Shaping a minibinder against the mRNA interferase MazF

An arginine on one strand of the target, the mRNA interferase MazF, lay at the centre of the binding site. A loop of the 88-residue minibinder surrounded it, offering salt bridges, nonpolar packing and a backbone hydrogen bond. All structures and binding effects described here were computed, and none was measured.

Target sequence: MKCAGQIALTPFPSTDLSGTKRRPVLLIRPASGRFDDWLVCMVSSQLHQAEAEFDEIITLSDPDFEYSGLKTASVLRLSRLAVLDGALLVGSIGSIADTRLQRIRVKLAVWIAARV

Starting binder sequence: HVTEEQILDALLEFMRDYSKAVLAAGKKLPAADVLEKFAKRKGLTLTEEQKKEVAENDDDDEDAAWFWPLGVIGALIKFFFSALEAKQ

Structure prediction before any mutation:
């Protein structure tokens, strides 16, 4: 069962040569009440990709790193959003803390509201 | 009077349709091109200035495939607000 705060793997479109890659995404919330689709953000181990003062970095020193399923310090790229069909979300590898999830949701909500 | 809920519903629907299009194509697609098709399907007016704003915020980052930069999302919010107001 998919839940907000989970880190799941999704097949990622790739060039002809490498085939399909699986990349981690963070489930932020259901996108609609009618379909199994999710607002997600990209998760990356390339820390230089972090948008300063917006993206979240999770490191080995953070308490939720232990159960996140991540292998190394990573960026939760709130600056890179998608809506994905839940069928593309191939199993949970872990989750982030509820306090982090709520902080992320507030940050996105404030940003979106400022644009209306 | 267009509500925030109406704008967000349209945005999320578009983002879902875009992800499906990228999956079918196997590569990142220009946001403006997909938006033009979406707008036609929904009976929404998309101006050349709106297309340009979406395109100017878009990027060619193939590693981000179906993930939108915030600049594109902002341009989409502005488009949907304007287009939904005009349709009422």
């Amino acid at each position: 069962m998919k839940c907000a705060g989970q880190i799941a793997l999704t097949p990622f479109p790739s060039t002809d040569l490498s085939g399909t890659k699986r990349r981690p995404v963070l489930l932020i919330r259901p996108a609609s009440g009618r379909f199994d689709d999710w607002l997600v953000c990209m998760v990356s181990s390339q820390l230089h990709q972090a948008e300063a003062e917006f993206d979240e970095i999770i490191t080995l020193s953070d308490p939720d790193f232990e159960y996140s399923g991540l292998k190394t310090a990573s960026v939760l790229r709130l600056s890179r959003l998608a809506v994905l069909d839940g069928a593309l979300l191939v199993g949970s590898i872990g989750s982030i803390a509820d306090t982090r999830l709520q902080r992320i949701r507030v940050k996105l909500a404030v940003w979106i509201a400022a644009r209306v | 009077h267009v509500t925030e809920e109406q704008i967000l519903d349209a945005l999320l629907e578009f983002m879902r349709d875009y992800s499906k299009a990228v999956l079918a194509a196997g590569k990142k697609l220009p946001a403006a091109d997909v938006l033009e098709k979406f707008a036609k399907r929904k009976g929404l007016t998309l101006t050349e200035e709106q297309k340009k704003e979406v395109a100017e915020n878009d990027d060619d980052d193939e590693d981000a495939a179906w993930f939108w930069p915030l600049g594109v999302i902002g341009a989409l919010i502005k488009f949907f607000f304007s287009a939904l107001e005009a349709k009422q």

That arginine was Arg80. Beside it, the binder's Phe67 lay among target residues that included Phe12, Val25, Val40 and Met42. The binder's first helix crossed target Ala31, Asp37 and Val83, while its fourth met Phe54, Trp111 and Val116. Each step below was compared with the parent sequence, meaning the best design up to that point.

The first step combined L12Y in the first helix with K78R in the fourth, and was predicted to be tolerated, without gain. Tyr12 kept the leucine's contact with target Ala31 and reached Leu39 and Val83, while Arg78 found no lasting partner. Binder Ile77 left target Arg115 and Val116, perhaps offsetting the added packing. The parent sequence was retained.

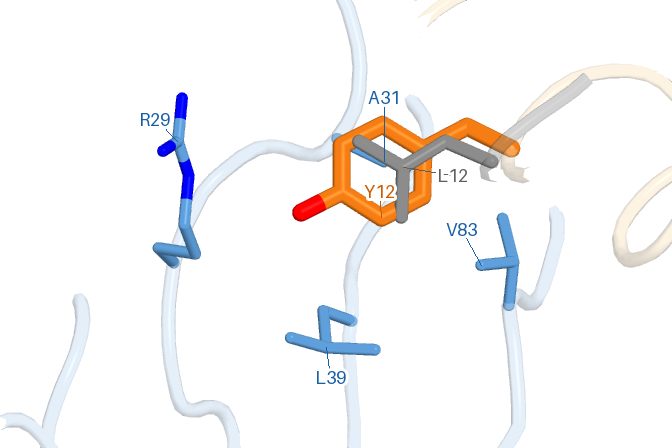
L12Y is shown with target Ala31, Leu39 and Val83, with the old side chain gray, the new one orange and target residues blue. Only one of the repeated predictions is pictured each time, with dashes for its possible hydrogen bonds; the text goes by what most predictions agree on, which may be fewer bonds.

Pairing M15T in the first helix with D59Q in the loop gave a large predicted loss. Met15 had lain along target Leu81, Ala82 and Val83, and the shorter threonine reached only the last two. Neutral Gln59 gave up a salt bridge to target Arg80. The two effects could not be separated, and neither substitution was kept.

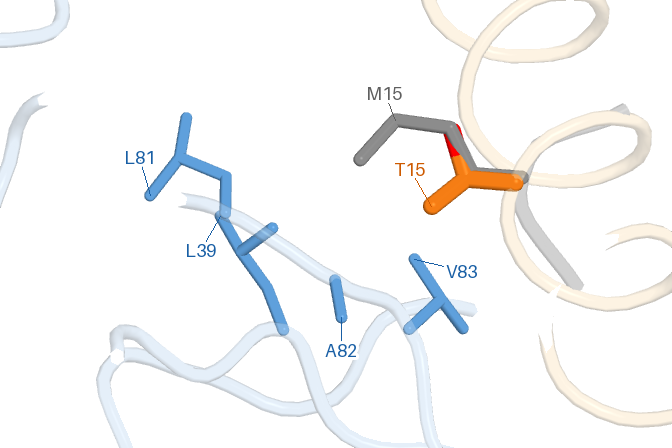
M15T is shown beside target Leu81, Ala82 and Val83.

With L12V and L70Q, the design was less likely to bind, by the model. Val12 still touched target Ala31. In the fourth helix, Gln70 lost the leucine's packing against target Phe54 and its backbone hydrogen bond to Ser79, and the bond from binder Trp68 to target Leu81 also disappeared. A polar amide probably suited this aromatic patch poorly.

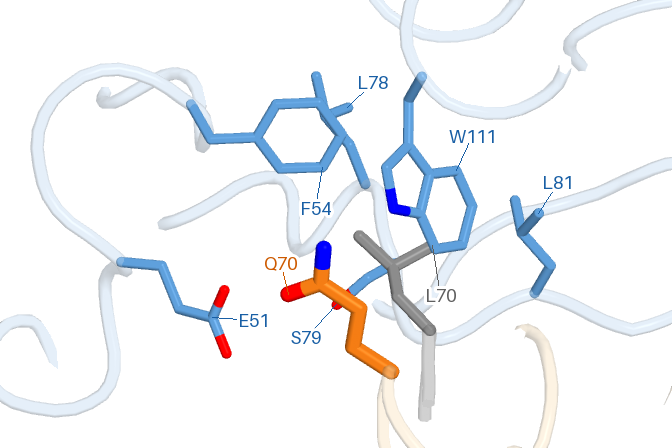
L70Q is shown among target Phe54, Ser79, Leu81 and Trp111.

R16N and D59T left predicted binding about level, so the parent sequence stood. In the first helix, Asn16 replaced the arginine's salt bridge to target Asp37 with a hydrogen bond and no longer reached Phe35. Thr59 let go of target Arg80. Neither salt bridge seemed essential, perhaps because Asp37 still had a partner and binder Asp61 still paired with Arg80.

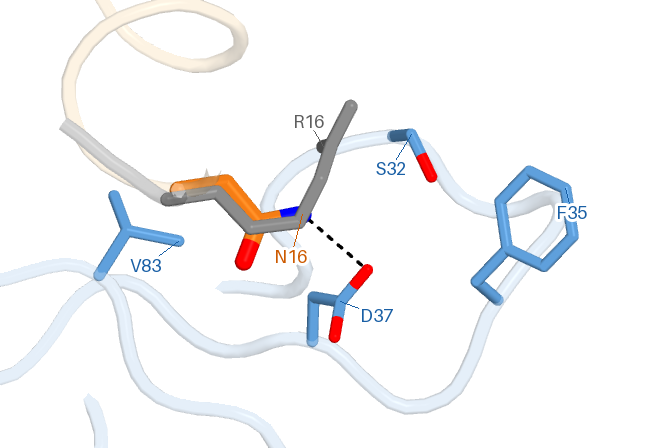
R16N is shown with target Phe35, Asp37 and Val83.

The next step joined W66M in the loop to I77L in the fourth helix, for a predicted gain. Trp66 had rested on target Pro13 and Leu84, whereas Met66 lay against target Phe12 and Leu84, where a flexible chain may have fitted better than a rigid ring. Leu77 touched target Val116 but not Arg115. Both substitutions entered the parent sequence, sharing the credit.

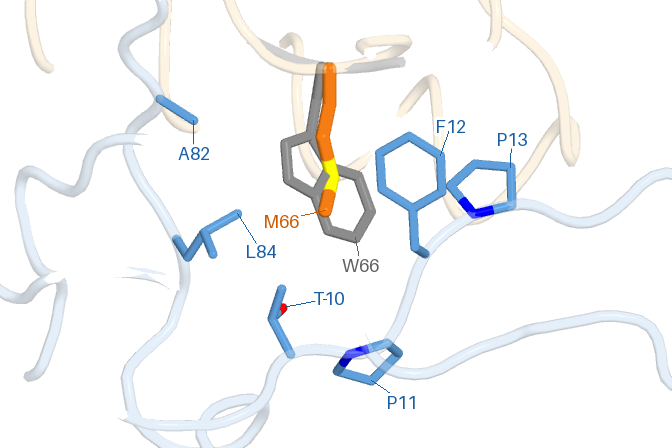
W66M is shown near target Phe12, Pro13 and Leu84.

M15L with L77F was expected to hurt badly. Leu15 held only target Val83, having lost Leu81 and Ala82, and Phe77 left target Val116 without settling elsewhere. Since both replacements were hydrophobic, the problem probably lay in shape at one or both positions.

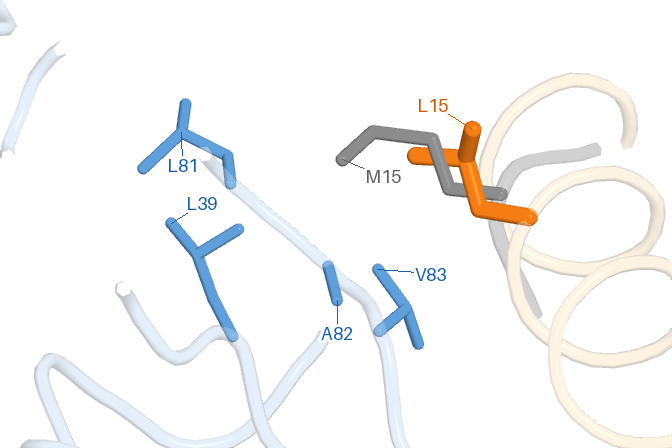
M15L is shown beside target Leu81, Ala82 and Val83.

R16W and L70V were predicted to be strongly damaging. Trp16 lay against target Asp37, Val83 and Asp85, with no positive charge to offer the two acids. Val70 preserved the backbone bond to target Ser79 but fell short of Phe54 and Leu81. Both replacements of Leu70 had thus lost Phe54, suggesting that the leucine's reach mattered, although neither was tested alone.

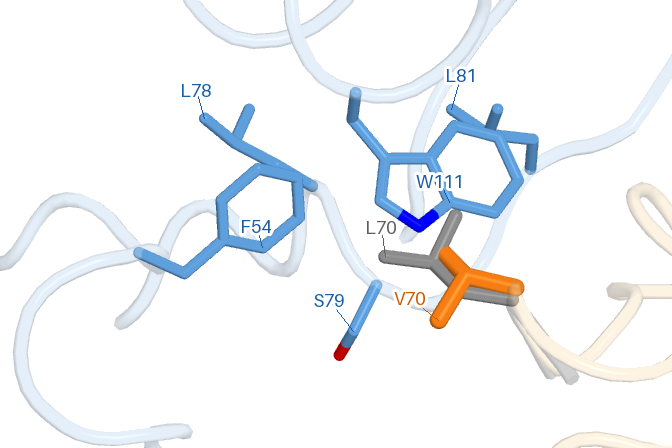
L70V is shown among target Phe54, Ser79, Leu81 and Trp111.

Combining M15Y with G74Q in the fourth helix produced a large predicted loss. Tyr15 retained the methionine's partners and added a hydrogen bond to the backbone of target Leu81. Gln74 packed against target Trp111 and Val116, where glycine had only grazed Trp111. However, binder Arg16 lost target Val83 and binder Leu77 lost Val116, so the larger side chains may have crowded their neighbours.

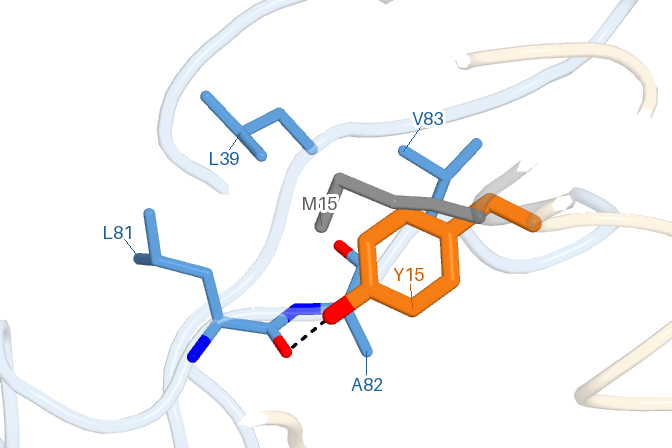
M15Y is shown with target Leu39, Leu81, Ala82 and Val83.

S19R in the first helix and D63A in the loop made the design far less likely to bind, by the model. Ser19 had hydrogen-bonded to the backbone of target Val83, but the long arginine lay against Leu84 and Asp85 instead. Ala63 lost the backbone hydrogen bond that Asp63 had made with target Arg23. Either bond may have helped to seat the binder.

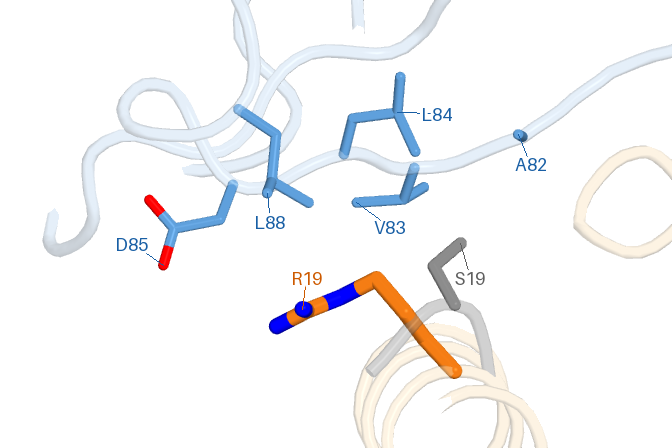
S19R is shown near target Val83, Leu84 and Asp85.

L12Y and M15Y were then tried together, and the predicted loss was large. Tyr12 matched the leucine's contacts with target Ala31 and Val83, and Tyr15 again bonded to the backbone of target Leu81. Binder Arg16 and Leu77 once more lost target Val83 and Val116, respectively. Because L12Y had been tolerated in an earlier pairing, Tyr15 was the likelier cause.

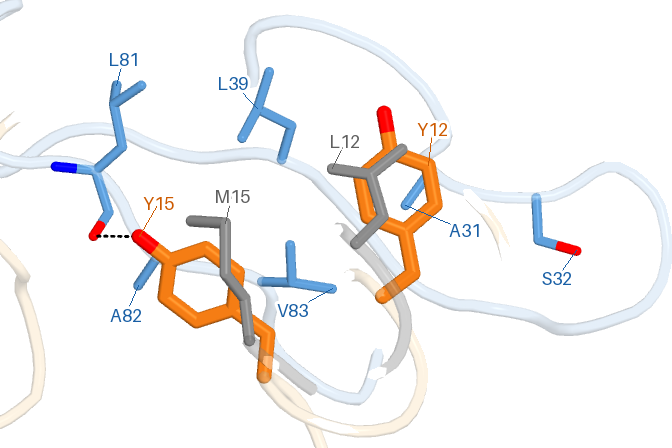
M15Y and L12Y are shown with target Ala31, Leu39, Leu81 and Val83.

Two loop substitutions, G26V and P69W, were expected to hurt severely. Gly26 had only brushed target Pro13, while Pro69 had rested against target Arg80. The variant could not be placed reliably on the target, so no new contacts could explain the result. Glycine and proline both have unusual backbone preferences, and replacing either may have reshaped a loop.

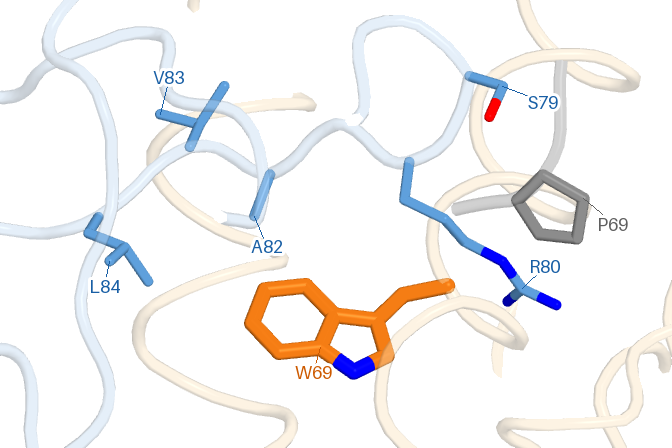
P69W is shown laid onto the parent's pose, near target Ser79, Arg80 and Ala82.

E4L and L12F, both in the first helix, were predicted to be advantageous. Glu4 had lacked a stable partner, whereas Leu4 packed against target Val116, joined by binder Ile7. The binder's new Phe12 kept target Ala31 and Val83 and extended to Leu39. Better coverage of either nonpolar patch could have supplied the gain, and both substitutions passed into the parent sequence.

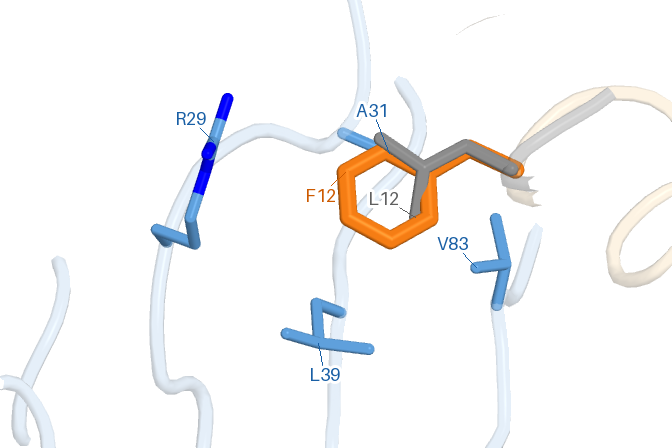
L12F is shown with target Ala31, Leu39 and Val83.

A step combining L4A with M66Q brought a predicted loss. Ala4 no longer reached target Val116, and binder Ile7 and Leu8 lost their packing against Val116 and Ile112. Gln66 exchanged the methionine's contacts with target Phe12 and Leu84 for a hydrogen bond to the backbone of Pro11. That bond apparently did not make up for the nonpolar contact surrendered at the two sites.

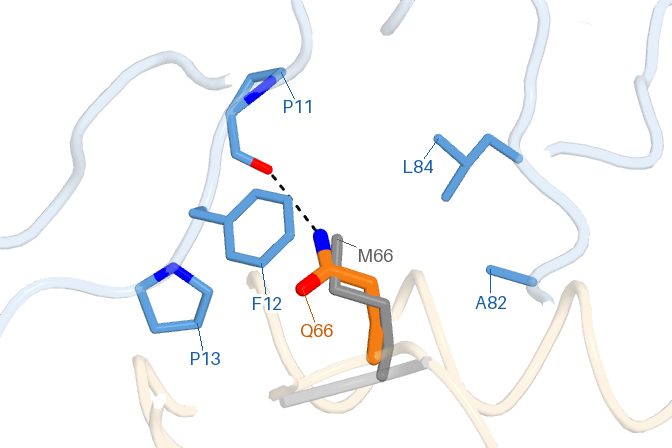
M66Q is shown near target Pro11, Phe12 and Leu84.

With A64Y and F67Y in the loop, binding was modelled as less likely. Tyr64 left target Arg80 for Met42 and a hydrogen bond to Gln49. Tyr67 gained target Pro13 but lost Phe12, Val40, Cys41 and Leu81, along with the backbone bond to Arg80. Its hydroxyl was plausibly a poor match for the nonpolar pocket, though Tyr64 may also have shifted the loop.

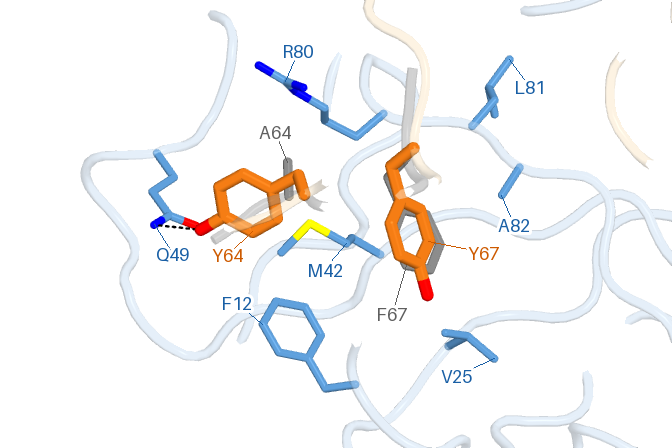
F67Y and A64Y are shown among target Phe12, Val25, Met42, Gln49 and Arg80.

The binder substitutions F12D and M15Y were predicted to be highly damaging. Asp12 hydrogen-bonded to target Ser32, but it abandoned Ala31, Leu39 and Val83 and brought a negative charge close to Asp37. Tyr15 touched only target Ala82 and Val83. Repulsion and lost packing probably added to any cost of the tyrosine.

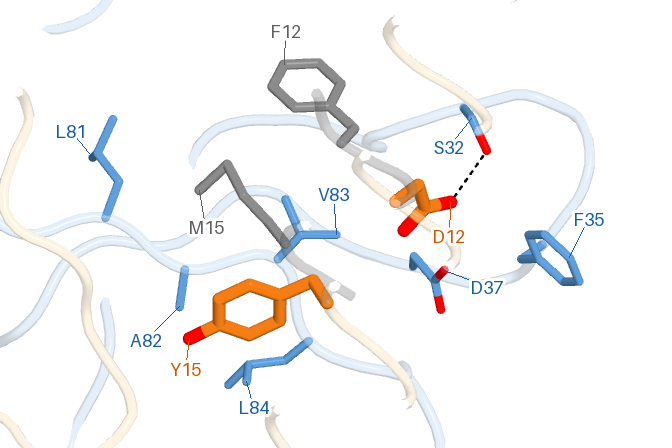
F12D and M15Y are shown with target Ser32, Asp37, Ala82 and Val83.

M15H with D59R was predicted to be tolerated, leaving the parent sequence in place. His15 kept target Ala82 and Val83 without Leu81, so losing that contact could not by itself explain the earlier results at position 15. Arg59 put a like charge near target Arg80, and the salt bridges from binder positions 59 and 61 disappeared. Other binder acids may have compensated, as Glu62 paired with target Arg77 and Arg80, and Asp63 with target Lys21.

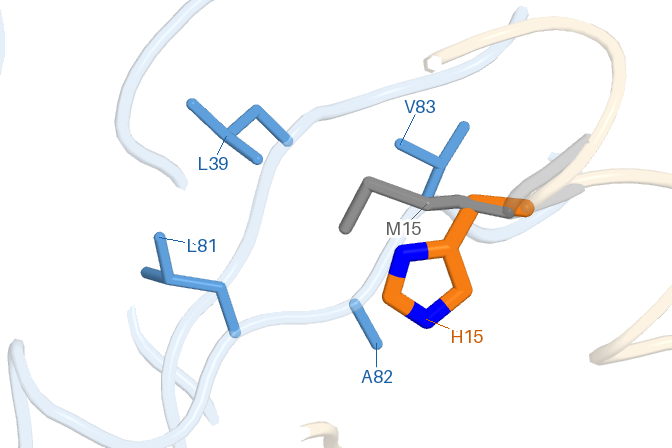
M15H is shown beside target Leu81, Ala82 and Val83.

The best design overall carried E4L, L12F, W66M and I77L. By the model, it was far more likely to bind than the starting design, and its interface was predicted with confidence.

Final binder sequence: HVTLEQILDALFEFMRDYSKAVLAAGKKLPAADVLEKFAKRKGLTLTEEQKKEVAENDDDDEDAAMFWPLGVIGALLKFFFSALEAKQ

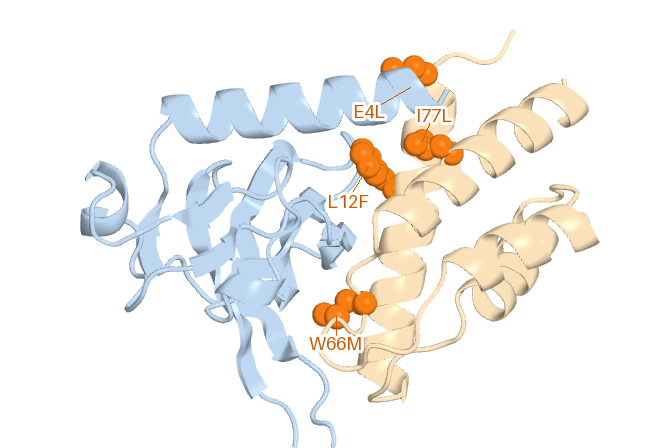
The final complex is shown with the target pale blue, the binder pale orange and the side chains that differ from the start as orange spheres.

Because substitutions came in pairs, the preferences of single positions remained inferences. In the binder's loop, the predictions favored phenylalanine at 67 for the pocket beside target Arg80, and methionine at 66 against target Phe12 and Leu84. Backbone bonds from binder Trp68 and Leu70 held target Leu81 and Ser79, with the leucine also spanning Phe54 and Trp111. An acidic partner for Arg80 persisted in the tolerated variants, though it did not have to be Asp59.

Along the binder's helices, the predictions favored leucines at 4 and 77 near target Val116, and phenylalanine at 12 over target Ala31, Leu39 and Val83. Methionine suited position 15, with histidine tolerated in one pairing. Position 16 fared best with a polar partner for target Asp37, and position 19 with a small serine bonded to the backbone of target Val83. The predictions disfavored variants with an acid at 12, threonine, leucine or tyrosine at 15, added polarity at 66, 67 or 70, a shorter side chain at 70, or extra bulk at 19, 69, 74 or 77, even when those variants formed new hydrogen bonds.